A histidine, whose ring can both give and accept hydrogen bonds, sits in a helix at the site explored here. It belongs to a bacterial protein with a GntR-type helix-turn-helix domain, the target of a 91-residue minibinder. All structures and binding effects here come from computation, not experiment.

Target: MLIEVDFNSSEAIYIQLRNQIILGIATSTIQEGDSLPSVRQLAETVGVNMHTVNKAYNVLKQEGFISLDKRRGAVIALDADKLKALEEMREQLRIILAKGCCKNITREEVHELVDEIFEEYRALV

Starting binder: MNELVKKVIEAKNKEEFLKALKELMEYYEGKEDELDELFGEVIEYLKKVLGAKKHKGHFDPDALYMILMSEDPEPELLEEFLEEFFEVKNQ

Here is the predicted structure of the unmutated complex.
Amino acid sequence: MLIEVDFNSSEAIYIQLRNQIILGIATSTIQEGDSLPSVRQLAETVGVNMHTVNKAYNVLKQEGFISLDKRRGAVIALDADKLKALEEMREQLRIILAKGCCKNITREEVHELVDEIFEEYRALV
Amino acid sequence: MNELVKKVIEAKNKEEFLKALKELMEYYEGKEDELDELFGEVIEYLKKVLGAKKHKGHFDPDALYMILMSEDPEPELLEEFLEEFFEVKNQ
């Protein structure tokens, strides 16, 4: 698993780690049932402390992307609560689309962006 | 060996183990690099105990870090983890 972290970004490191794992799942680089590296192993690989990796993993667990297995550690386990996921997506899209509308981005242009992004993903193949 | 790590390793039951771990984490609050090294020693001890007893598949000591450092810990999972560990250790 290749993790890219930008230490010069304004985005917190743990958010970058969380996003890279979600992108790995969406592109099928990481699959359901896979074990993630231990917190210590990933911290060493990326060059951050274990606390930062642990925070990313706990957020992923809270968001329904991983579960904790006492024998395997952190395991990709997708929470099937689609209604909760749609609600969270709706709230984020509301702000994203409002910004777009303020900048005269049309509905048609938004749909084209969505299609392009989905072409990048092979989600859960 | 660090005296707080020694307390964790010498703990005789889950209550003593948790108390020693909490003391270790509180003493090193704000010193995460040092805490990471000391917790690594705890993890290696747990792996050694499990290996010496030839018990496989019981639990992953690295998962304990996630449980203990969670902002929203799962007490039932932690309890199960420690019951299995001390069952193995006391054989």
């Amino acid at each position: 698993m290749l993790i890219e972290v930008d230490f010069n970004s304004s985005e917190a490191i743990y958010i970058q780690l969380r996003n890279q794992i979600i992108l790995g799942i969406a592109t099928s680089t990481i699959q359901e049932g896979d074990s993630l590296p231990s917190v210590r192993q990933l911290a060493e690989t990326v060059g951050v402390n274990m606390h930062t990796v642990n925070k990313a993993y706990n957020v992923l667990k809270q968001e329904g992307f991983i579960s904790l297995d006492k024998r395997r550690g952190a395991v990709i386990a997708l929470d099937a609560d689609k209604l909760k996921a749609l609600e969270e997506m709706r709230e984020q899209l509301r702000i994203i689309l409002a910004k777009g509308c303020c900048k005269n981005i049309t509905r048609e242009e938004v749909h084209e962006l969505v299609d392009e992004i989905f072409e990048e993903y092979r989600a859960l193949v | 060996m660090n005296e707080l790590v020694k307390k964790v390793i010498e703990a005789k039951n889950k209550e003593e183990f948790l108390k020693a771990l909490k003391e270790l984490m509180e003493y090193y609050e704000g010193k995460e690099d040092e805490l990471d090294e000391l917790f690594g020693e705890v993890i290696e001890y747990l792996k050694k105990v499990l290996g010496a007893k030839k018990h496989k598949g019981h639990f992953d000591p690295d998962a304990l870090y996630m449980i203990l450092m969670s902002e929203d810990p799962e007490p039932e999972l932690l309890e199960e983890f420690l019951e299995e560990f001390f069952e193995v250790k006391n054989q």

The starting binder is the first working design. It has no reliably predicted position on the target, so no contacts can be assigned to it. Every change is made in the binder.

What does tryptophan in place of Met66, in the fourth helix, do?

Prediction: It is expected to impair binding. The larger ring brings no dependable pose, and the working design stays.

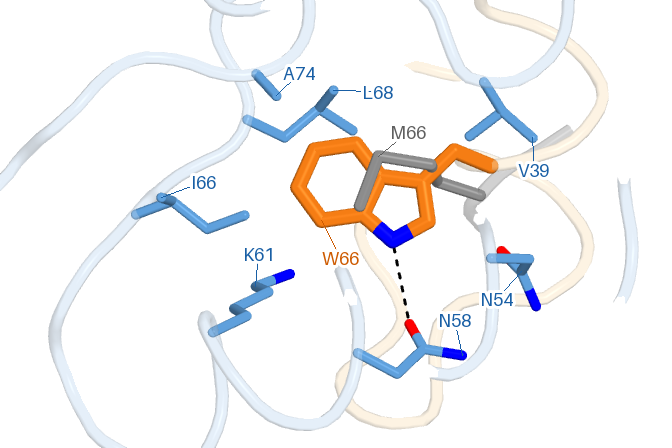
Tryptophan in place of Met66 near target Val39 and Leu68, with the old side chain gray, the new one orange and target residues blue. Only one of the repeated predictions is pictured each time, with dashes for its possible hydrogen bonds; the text goes by what most predictions agree on, which may be fewer bonds.

How about two loop changes, isoleucine in place of Asp60 and glutamine in place of Glu74?

Prediction: Modelled binding weakens. Two negative charges go, but placement remains too uncertain to say why that matters.

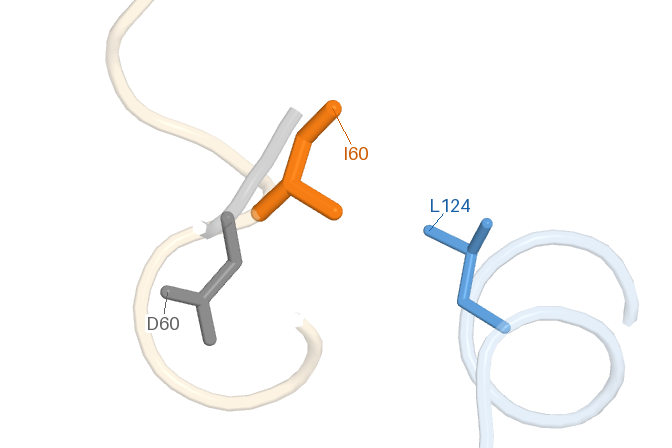
Isoleucine in place of Asp60 near target Leu124, with the old binder overlaid on the new pose.

What if tyrosine goes in place of both third-helix Asp36 and loop Gly57, with aspartate in place of Glu74?

Prediction: The trio is predicted to impair binding. Without a credible pose, no single change can be blamed.

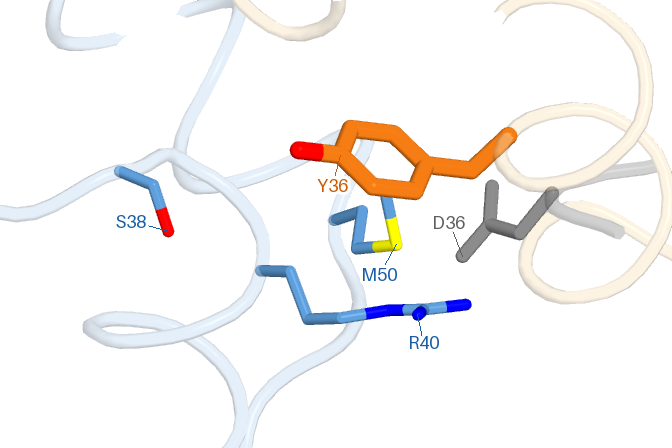
Tyrosine in place of Asp36 near target Ser38, Arg40 and Met50, with the old binder overlaid on the new pose.

Can the third helix take asparagine in place of Asp36 and glutamate in place of Gly40?

Prediction: Computed binding suffers. The negative charge moves along the helix, and the binder still does not settle.

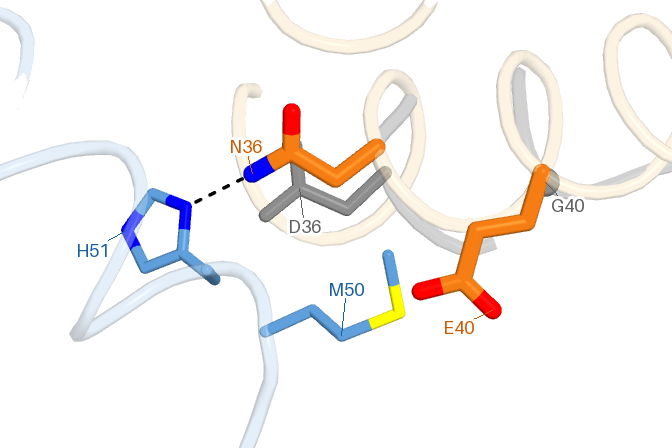
Asparagine in place of Asp36 and glutamate in place of Gly40 near target Met50 and His51, with the old binder overlaid on the new pose.

What happens with tyrosine in place of Asp36, aspartate in place of Glu74 and methionine in place of fifth-helix Phe81?

Prediction: Binding is expected to stay much the same. The pose is still unresolved, and the changes are dropped.

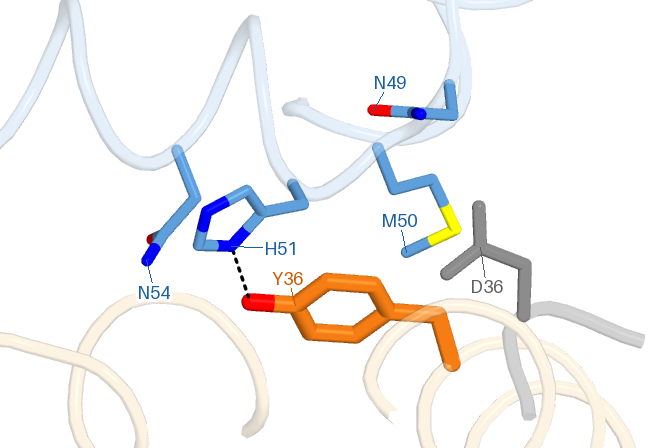
Tyrosine in place of Asp36 near target Asn49, Met50, His51 and Asn54.

How does the fifth helix respond to aspartate in place of Glu80 and tyrosine in place of Glu84?

Prediction: Modelled binding hardly moves. Shortening one acid and making the other aromatic yields no clear pose, so neither is kept.

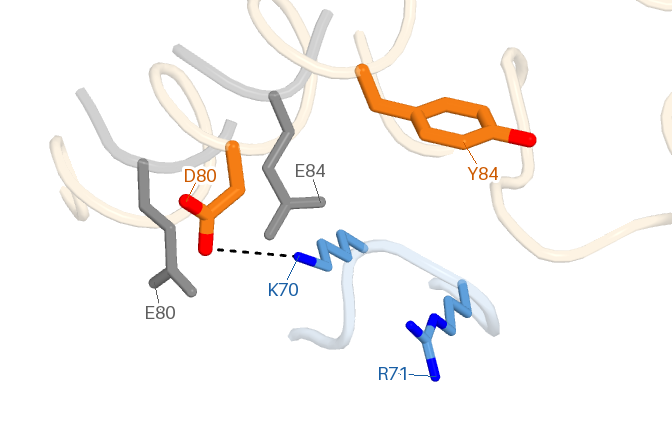
Aspartate in place of Glu80 and tyrosine in place of Glu84 near target Lys70 and Arg71.

What comes of glutamate in place of Gly40, tryptophan in place of Met66 and phenylalanine in place of fourth-helix Met69?

Prediction: These bulkier residues are predicted to impair binding, again with no trustworthy contacts to explain it.

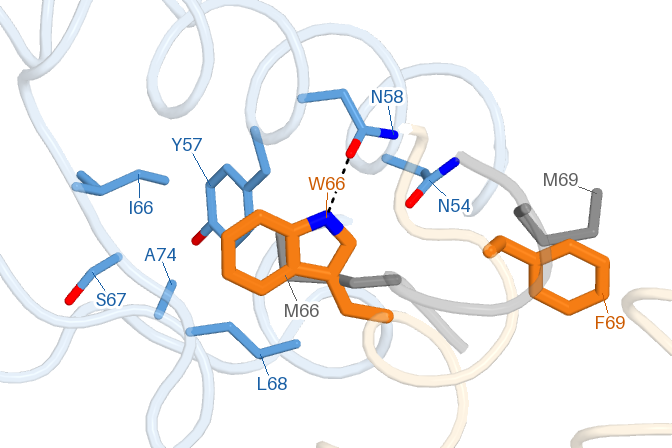
Tryptophan in place of Met66 and phenylalanine in place of Met69 near target Asn54, Tyr57 and Leu68.

What about glutamate in place of fourth-helix Tyr65, with isoleucine in place of fifth-helix Leu77?

Prediction: Expected binding declines. Placement stays uncertain, and the starting binder remains the working design.

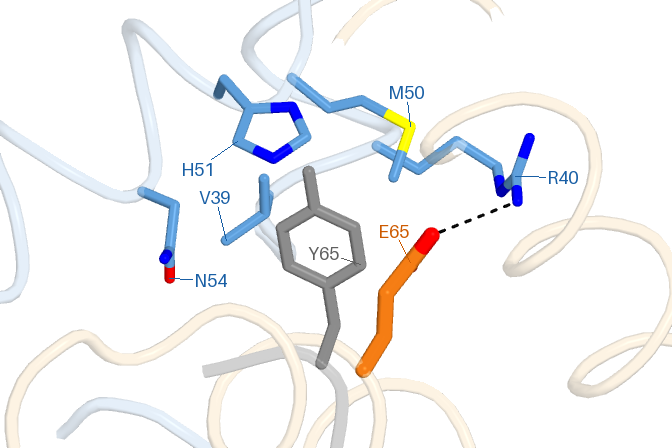
Glutamate in place of Tyr65 near target Val39, Arg40 and Met50.

How does tryptophan in place of Tyr65 fare alongside methionine in place of Glu84?

Prediction: Computed binding is essentially unchanged. Neither new side chain keeps a consistent hold on the target, and both are set aside.

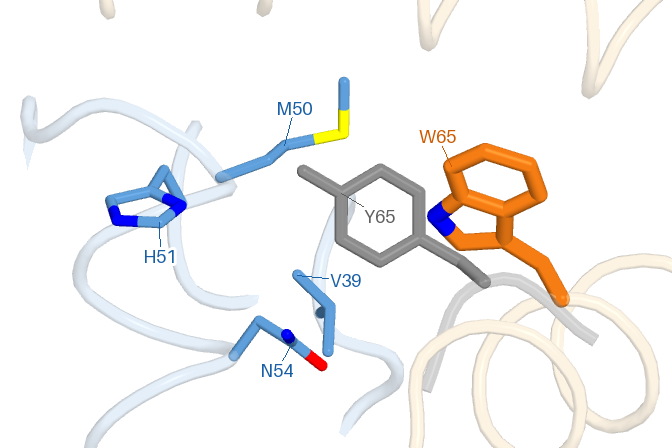
Tryptophan in place of Tyr65 near target Val39, Met50, His51 and Asn54.

And valine in place of Tyr65, on its own?

Prediction: This is predicted to improve binding, and the candidate becomes the working design. The binder now has a defined pose, with Val65 against the target's Val39. A compact nonpolar group may help it settle against this nonpolar neighbor.

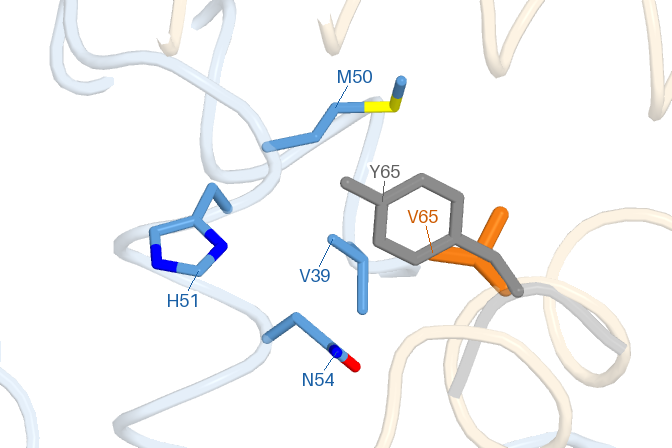
Valine in place of Tyr65 near target Val39, Met50, His51 and Asn54.

In the binder's fourth helix, Ala63 rests on target Lys70, while Met69 touches target Asn54 and hydrogen-bonds to it through the backbone. What follows from methionine in place of Ala63 and aspartate in place of Met69?

Prediction: The pair is expected to impair binding and is discarded. The defined pose is lost, perhaps through crowding at 63 or the new charge at 69.

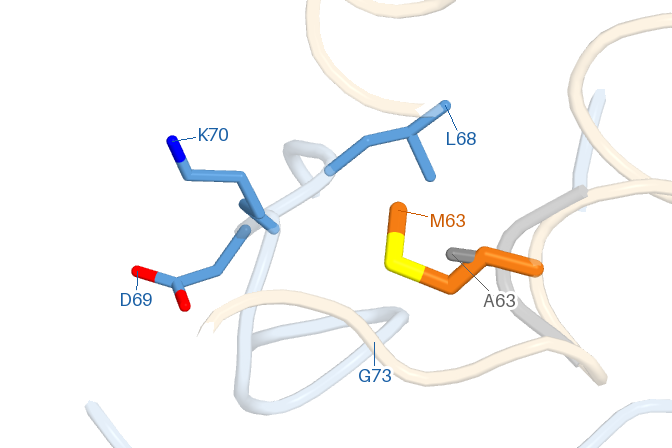
Methionine in place of Ala63 near target Leu68, Asp69, Lys70 and Gly73.

The binder's loop residue Phe59 also leans on target Lys70. What if valine goes in place of both Phe59 and Ala63?

Prediction: Modelled binding improves, and both changes carry forward. Each valine touches target Lys70, whose long hydrocarbon stem may suit small branched groups. Elsewhere, binder Asp36 gains a hydrogen bond to target His51, Ile43 meets target Arg40 and Met66 meets target Ser38. Meanwhile Asp36 leaves target Asn49, Val65 leaves target Val39 and Ile67 leaves target Leu68, so the benefit may come from a wider reseating.

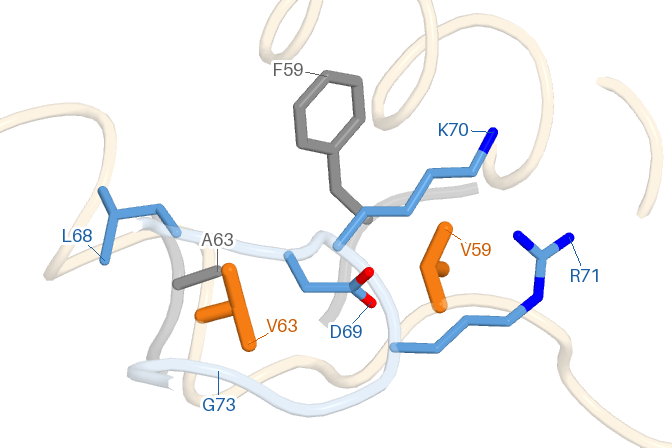
Valine in place of Phe59 and Ala63 near target Leu68, Lys70 and Arg71.

Binder Lys47, in the third helix, lies near the similarly positive target Arg40, and Val65 now lacks a steady partner. What do glutamate in place of Lys47 and tyrosine in place of Val65 bring?

Prediction: Together they are predicted to improve binding greatly, giving a new working design. Glu47 forms a salt bridge with target Arg40. Tyr65 nestles against target Val39, Met50 and Asn54 and hydrogen-bonds to the backbone of target His51. Binder Asp62 now touches target Arg40, while Ile43 and Glu44 let go of it and Met66 leaves target Ser38.

Turning repulsion into attraction probably helps, though the two changes cannot be separated. The starting binder had Tyr65 without a clear pose, so the ring's value seems to depend on its surroundings.

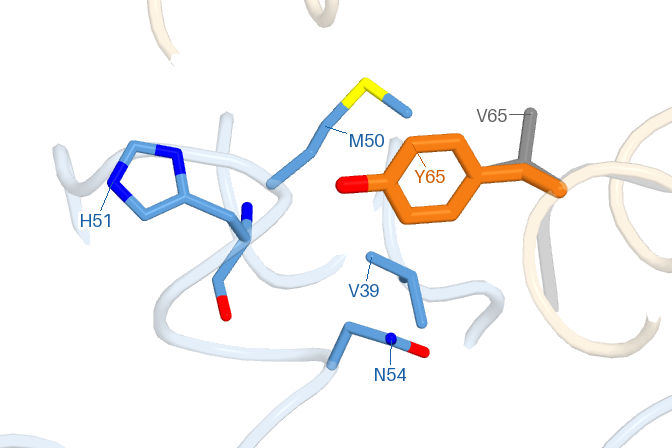
Tyrosine in place of Val65 near target Val39, Met50, His51 and Asn54.

The binder's third-helix Glu32 touches and hydrogen-bonds to target His51, Met69 makes backbone hydrogen bonds to target Asn54 and Asn58, and loop Glu71 hydrogen-bonds to target Gln62. What about lysine in place of Glu32, phenylalanine in place of Met69 and aspartate in place of Glu71?

Prediction: Computed binding improves, and all three join the working design. Lys32 touches target His51 without the hydrogen bond, and Phe69 keeps the same backbone bonds. Asp71 lies against target Asn58, with a backbone hydrogen bond to it. The shorter acid may fit more snugly, but the contacts do not clearly explain the gain.

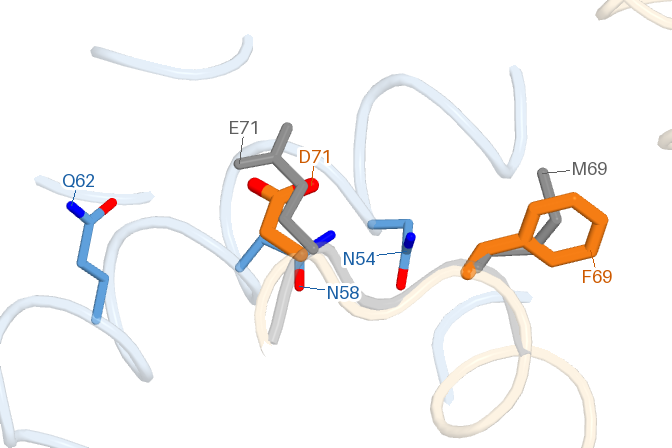
Phenylalanine in place of Met69 and aspartate in place of Glu71 near target Asn54, Asn58 and Gln62.

Binder Asp36 sits against target Met50 and His51, hydrogen-bonding to their backbone and to the histidine's side chain. What does asparagine in place of Asp36 do here?

Prediction: It is expected to impair binding severely and is not kept. Asn36 only grazes those residues. The hydrogen bonds from binder Asp33 to target Asn49 and from Tyr65 to target His51 also vanish. A carboxylate accepts hydrogen bonds with both oxygens, whereas a neutral amide turns one into a donor, which probably suits the backbone NH groups here poorly.

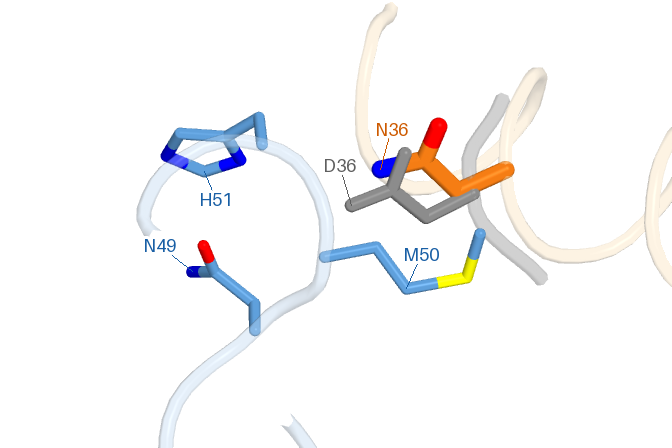
Asparagine in place of Asp36 near target Asn49, Met50 and His51.

Binder Phe69 bonds through the backbone to target Asn54 and Asn58, and Asp71 holds the latter. What results from serine in place of Phe69 and glutamine in place of Asp71?

Prediction: Modelled binding falls sharply, so the working design stands. Ser69 hydrogen-bonds only to target Asn54, and Gln71 merely brushes target Asn58 and Gln62. Binder Tyr65 loses its bond to target His51, Met66 shifts from target Gly73 to Ala74, and Val63 meets target Gly73. Either change might unseat this stretch of the binder.

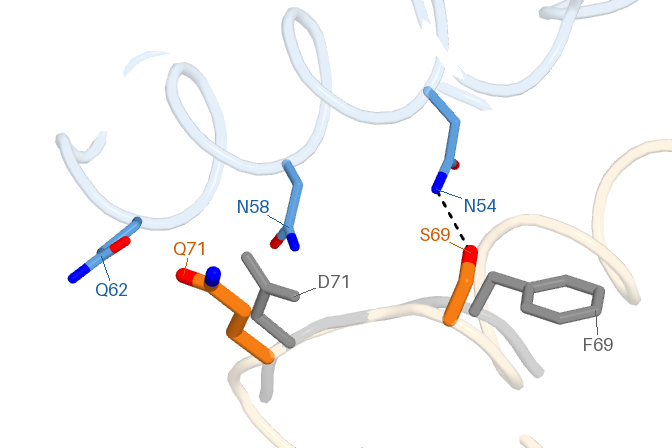
Serine in place of Phe69 and glutamine in place of Asp71 near target Asn54, Asn58 and Gln62.

The best design overall carries Lys32, Glu47, Val59, Val63, Phe69 and Asp71, with Tyr65 restored. It is predicted to bind far better than the start, through a confidently modelled interface.

Final binder: MNELVKKVIEAKNKEEFLKALKELMEYYEGKKDELDELFGEVIEYLEKVLGAKKHKGHVDPDVLYMILFSDDPEPELLEEFLEEFFEVKNQ

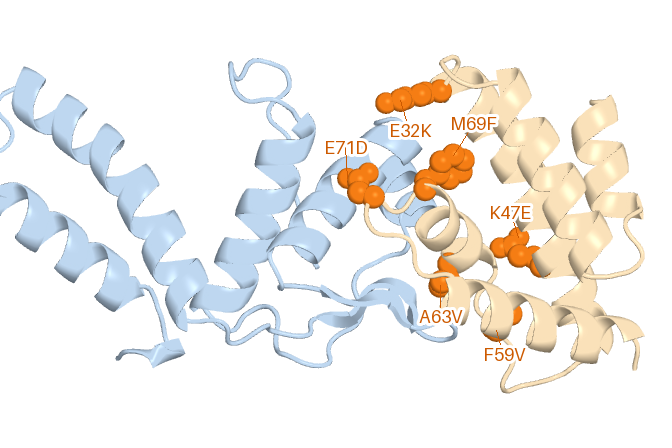
The final complex, with the target pale blue, the binder pale orange and side chains that differ from the start as orange spheres.

The predictions favor aspartate at binder position 36, facing target Met50 and His51, where even asparagine is costly. They favor acids opposite the target's positive charges: Glu47 and Asp62 at target Arg40, Glu74 at target Lys61, Glu80 at target Lys70, and Glu84 at target Lys70 and Arg71. Between these, binder Tyr65 and Met66 cover the patch around target Val39, and valines at 59 and 63 rest on target Lys70. Phe69 and Asp71 accompany backbone bonds to target Asn54 and Asn58.

The predictions argue against a positive charge beside target Arg40, tryptophan at binder position 66 and losing the acid at 36. Small polar residues at 69 also look unpromising, though they are only tried alongside other changes.